Q: The target is Ribonuclease 3 from Planctomycetota.

Target sequence: MILQTNSQTNPEKFIACQNIIGYSFKKMLLLEKALTHTSCRVENNFSNERLEFLGDAVLGMIISDYLYKTMPHYSEGELTNVKSVVVSQSTLAKVGMEAGLKEFLLVGRGLNDRDLFPKSLLANVFEALIAAIYIDGGIEAASEFTLRYLKKEIDLVCKNQHKKNYKSILQQYSQKEYGITPTYRLLQQIGPDHGKSFEIVVSIKGSEYGRGWGKSKKEAEQSAAKEALKILTPDSN

Starting binder: GAAEERRIVRHLQGLLRQARRLVAQPSTPAIDGRARALIKRIRNEIVDYGPRLTYAVRKNLHKQLNAIARALQAR

Predicted complex (target, then binder):
């Protein structure tokens, strides 16, 4: 049904893959299995599906452990939000593409067309590689690989989550406590057109409760809302 | 002006003292309920009086109230 090229047996391809992922396998068959999509599969479950299943759990544990240790002030809900974005198919596919893993996938003939290449295959391979490294080298090796590629994504998600929360929290608080919506007003903007800084004030019922600076009006509004929450509530730090 | 602000602050400080006395008493559902209601009243009054208070005064009054609210939450 599906004919693999001699690339399955090419040791130079597997050596190149190991160099990219930063891990050298003791059991090369684990690497080959992790890279093999079911479209190539002929017999003996020699594809990455079962590794993907294990890898999903190992990935979740690694990310949860990292977030728990490095973000002790985050609530359970905030930790869950960060984790769900970081381990998403979209994030894993992005990271897999940026790592160059696409070139090492062993796929059937119908999927060898780059224009029809589903992003899900890259996400699945990334999880399967985590599992393969875990089986071959243990949890510390799997963690090192995983975090090398996902640490930047974690930082980005945390930054974006922080911005959204303050305006939304202040609006919910103000509506609940006073039945009104906070108002934002630009106080000033300084700098060149493509490097402006903005200062915004937030008011509640006609009185100033916070000011903030940002590289955009949205960023300045989040900063102002954060300051207002520090004033208005005992538990907004 | 300034005379009106001083009168409002004096009133709110009186309410803050009452809230502190409630939270200093042994915790019971009745006492804690009265403290929560008074804290809510003070919070609403600071916001309602906001246009007649300076920013520094509003900030300080909220700081005092938040300390009382945290003390109640810790019980």

A: All structures and outcomes here come from computation, and none is measured by experiment.

Q: The first candidate swaps R to L at binder position 43. Does it show enhanced predicted affinity over the starting design, our reference?

A: No, greatly diminished. R43, in helix 2, only grazes the target's Y173, Y178, L232 and P234, yet with leucine the binder has no reliable placement. Such light contacts do not explain the loss, though the arginine's reach or positive charge may matter.

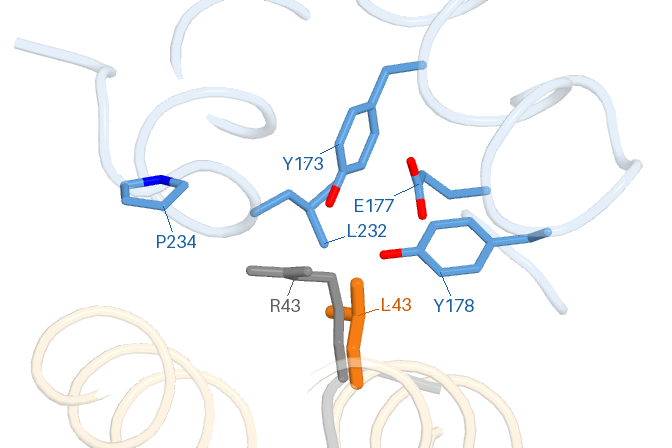
R to L at position 43 near the target's Y173, E177, Y178, L232 and P234, with the old side chain gray, the new one orange and target residues blue. Each close-up shows one of several predicted models, with close polar atoms joined by dashes; the text goes by what most predictions agree on, which may be fewer bonds.

Q: How does N to Q at position 66 change predicted binding?

A: It erodes binding severely. From helix 3, N66 hydrogen-bonds to the backbone of the target's I231 and T233 and rests against T233 and P234. The glutamine candidate has no dependable pose. It offers the same amide one carbon farther out, which probably spoils the fit to those backbone atoms.

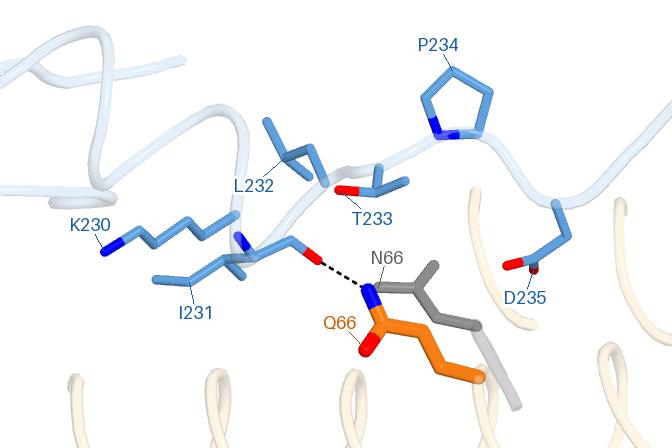
N to Q at position 66, with target residues K230 through D235.

Q: Should G to F at position 50 make the binder bind worse than the reference?

A: Yes, far worse in the prediction. G50, in helix 2, makes a backbone hydrogen bond to the target's S207, and with phenylalanine no convincing complex emerges. Having no side chain likely lets glycine approach that strand closely, leaving little room for a ring.

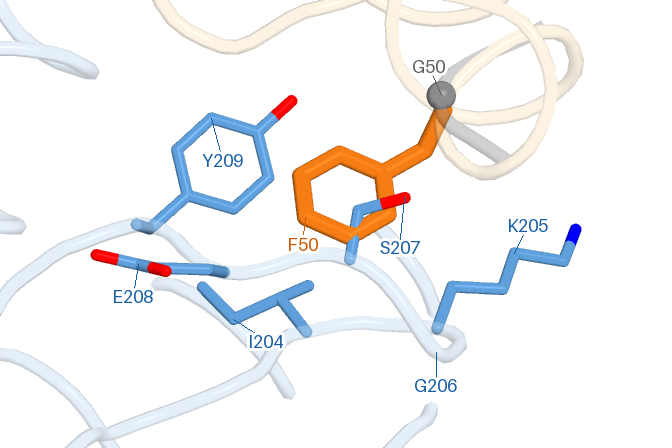
G to F at position 50, laid onto the reference's pose, with target residues I204 through Y209.

Q: Does V to K at position 47 enhance predicted affinity?

A: No, it is sharply diminished. V47, in helix 2, lies against the target's Y178 and K205, while the lysine candidate's placement is uncertain. A plausible cause is that the swap brings a charge into a nonpolar contact, right beside the like charge of K205.

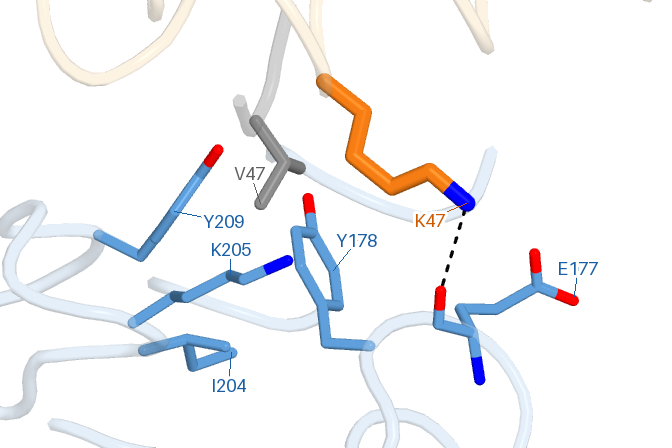
V to K at position 47, with the target's E177, Y178, I204, K205 and Y209.

Q: What does K to E at position 59 do to modelled binding?

A: It erodes binding. Both side chains lean from helix 3 onto the target's I231, so the contacts alone do not show why. The new negative charge may be unwelcome near the target's E227. The starting design is still the reference.

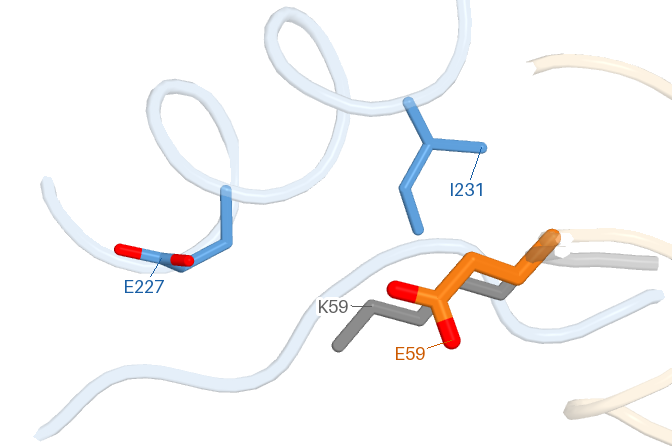
K to E at position 59, with the target's E227 and I231.

Q: Is the candidate with N to R at position 44 expected to bind worse than the reference?

A: No, it should bind better. N44, in helix 2, hardly reaches the target's E177 and Y178, whereas arginine hydrogen-bonds to the E177 backbone. The gain may come from a larger side chain turning a glancing touch into a steady contact. This candidate becomes the reference.

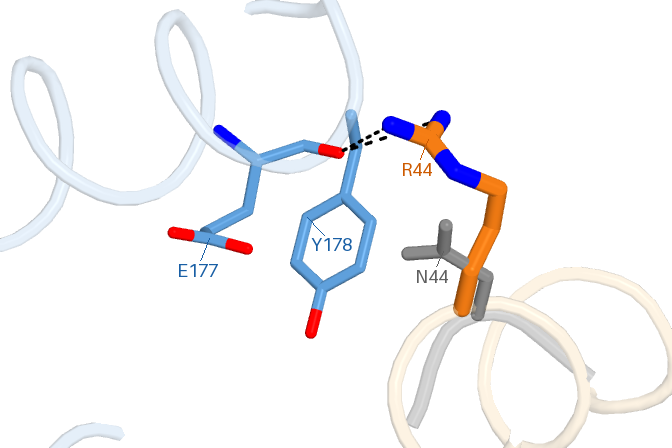
N to R at position 44, with the target's E177 and Y178.

Q: Does Q to R at position 73 give enhanced predicted affinity over this new reference?

A: No, comparable. Q73, near the end of helix 3, just brushes the target's P234 and D235, and arginine forms a salt bridge with D235. So close to both chain ends, the pair may be too exposed and mobile to add much. The swap is not kept.

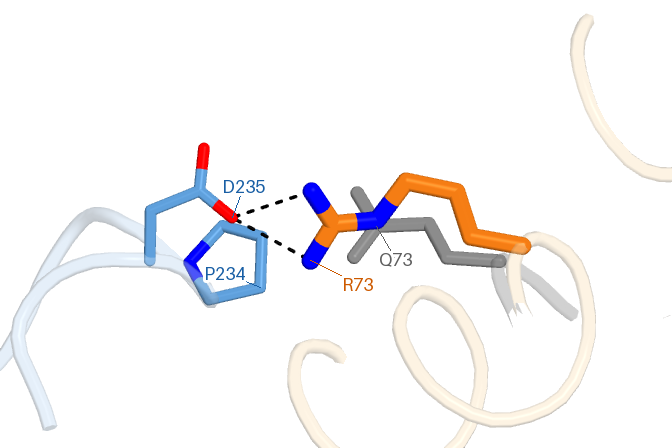
Q to R at position 73, with the target's P234 and D235.

Q: How does V to M at position 47 change predicted binding?

A: It boosts binding. Methionine keeps valine's contacts with the target's Y178 and K205 and extends to I204 and Y209. The binder's R43 also gains a salt bridge with the target's E177. Long and flexible like lysine but uncharged, methionine seems to fill this largely nonpolar patch more fully than valine. The reference now carries R44 and M47.

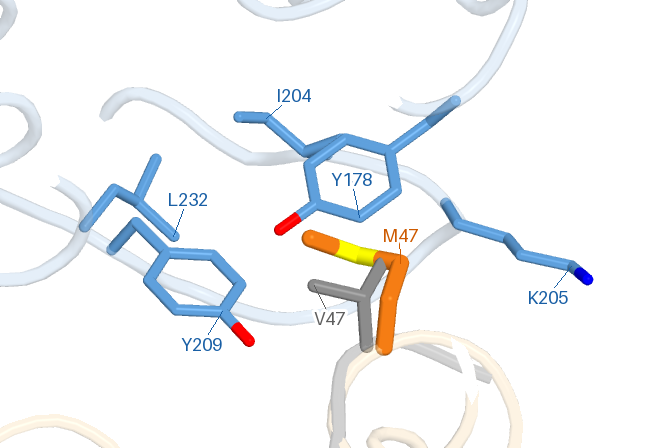
V to M at position 47, with the target's Y178, I204, K205, Y209 and L232.

Q: Should R to K at position 43 weaken binding relative to that reference?

A: No, the prediction is about the same. In this reference, R43 hydrogen-bonds to the target's Y173, sits against E177 and Y178, and forms the salt bridge with E177. Lysine does all of that too. Taken with the earlier leucine result, this suggests that a long, positive side chain suits the site. R43 stays.

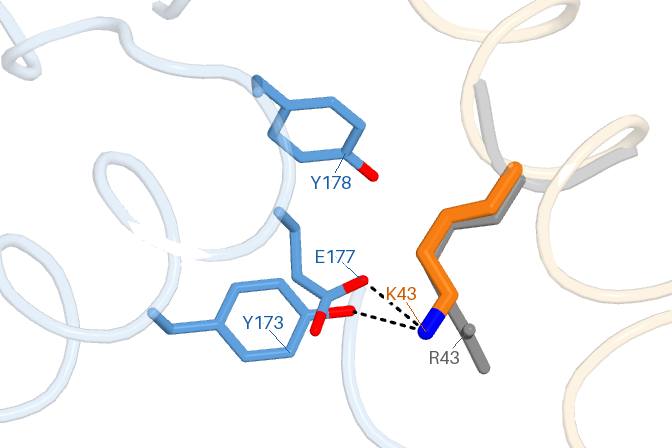
R to K at position 43, with the target's Y173, E177 and Y178.

Q: Does the candidate with K to R at position 59 show enhanced computed affinity?

A: No, comparable. Arginine rests on the target's I231 as lysine does. Elsewhere, the salt bridge from the binder's R43 to the target's E177 disappears, so that pairing may be dispensable. Position 59 appears to accept either positive residue more readily than glutamate, and K59 is retained.

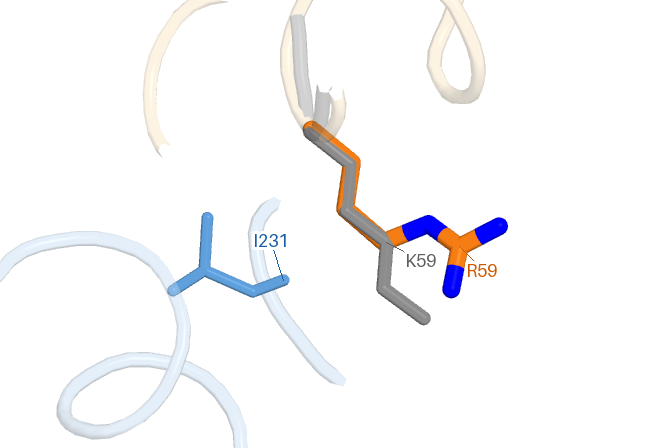
K to R at position 59, with the target's I231.

Q: What does G to P at position 14 do to predicted binding?

A: It leaves binding about as it is. The position is in helix 1, and neither residue makes lasting contact with the target. Proline generally disturbs helices, so this result is no assurance about the stability of the fold. G14 remains.

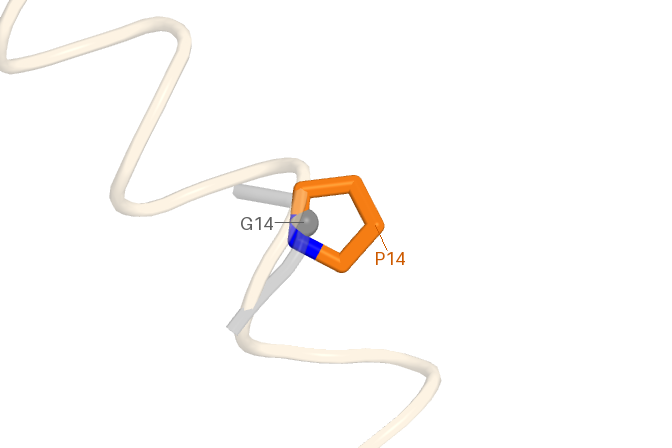
G to P at position 14, with no target residue near enough to be drawn.

Q: Would R to L at position 44 bind worse than the reference?

A: No, it is expected to bind about as well. The hydrogen bond to the backbone of the target's E177 goes, and leucine settles against Y178 instead. One contact apparently substitutes for the other, which suggests that the position rewards a steady contact without needing a charge. The reference keeps R44.

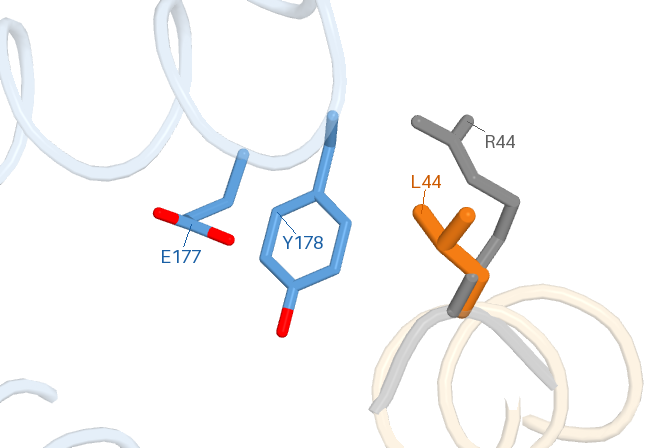
R to L at position 44, with the target's E177 and Y178.

Q: Is predicted affinity enhanced by R to M at position 70?

A: No, comparable. R70, in helix 3, lies against the target's P234 and hydrogen-bonds to its backbone. Methionine preserves only the packing, so the hydrogen bond, probably exposed to water, seems to contribute little. The reference is unchanged.

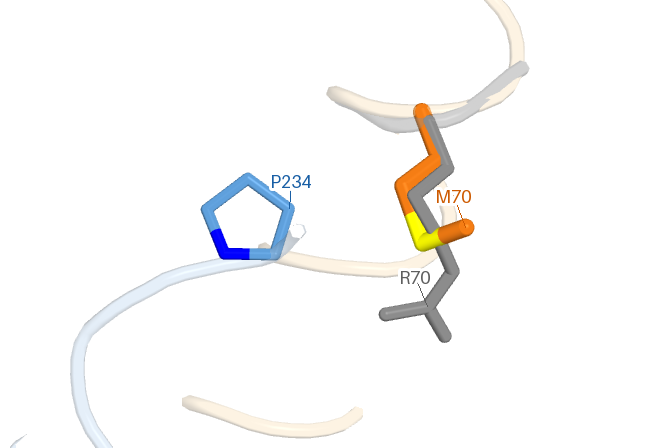
R to M at position 70, with the target's P234.

Q: How does R to H at position 58 alter modelled binding?

A: It erodes binding heavily. R58 stretches from helix 3 along the target's S207 and Y209 and hydrogen-bonds to the E208 backbone. Histidine engages only Y209, by packing and a hydrogen bond, and is probably too short to reach the rest.

Helix 2 changes its contacts too. The binder's R43 loses the target's Y173 and E177 and bonds to the L232 backbone, while R44 picks up Y178 and M47 picks up L232. These additions evidently do not compensate, and the swap is dropped.

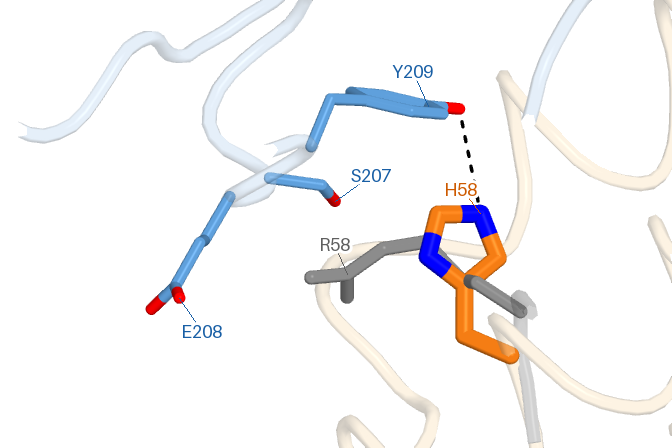
R to H at position 58, with the target's S207, E208 and Y209.

Q: Should R to E at position 58 bind worse than the reference?

A: Yes, it is predicted to bind far worse. Like histidine, glutamate touches and hydrogen-bonds to the target's Y209 but gives up S207 and the E208 backbone. The binder's Y55 also loses its hold on the target's E208 and Y209. Repulsion from E208 may contribute, but what both swaps remove is arginine's long reach to the strand. R58 stays.

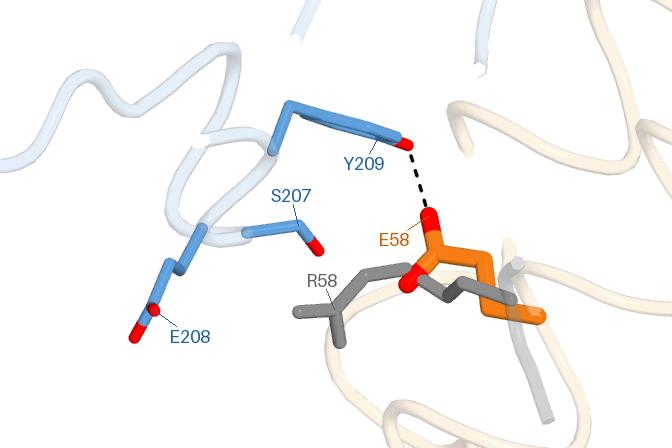
R to E at position 58, with the target's S207, E208 and Y209.

Q: Which design is best overall?

A: The one combining N to R at position 44 with V to M at position 47. It is predicted to bind far better than the starting design, and its interface is modelled with confidence.

Final binder: GAAEERRIVRHLQGLLRQARRLVAQPSTPAIDGRARALIKRIRREIMDYGPRLTYAVRKNLHKQLNAIARALQAR

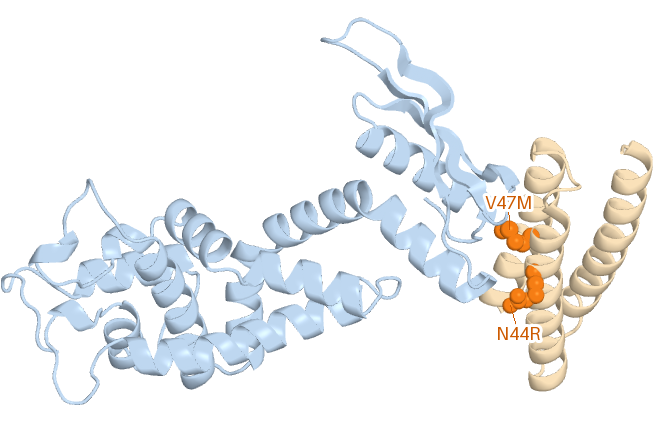
The whole final complex, with the target pale blue, the binder pale orange and the side chains that differ from the start as orange spheres.

Q: What does this target want from a binder?

A: On binder helix 2, the predictions favor a long, positive residue at 43, facing the target's Y173, E177 and Y178, and a residue at 44 that engages E177 or Y178, as arginine and leucine do. They favor methionine at 47, against the target's Y178, I204, K205 and Y209, and glycine at 50, beside S207.

On helix 3, they favor arginine at 58 for the target's S207 to Y209 strand, lysine or arginine at 59 over I231, and asparagine at 66 for the backbone of I231 and T233. The binder's D48, Y55, H62 and A69 also contact the target but are never swapped, so their preferences are untested. Positions 14, 70 and 73 tolerate the one swap tried at each.

The predictions argue against leucine at 43, lysine at 47, a bulky ring at 50, histidine or glutamate at 58, glutamate at 59, and even one extra carbon at 66.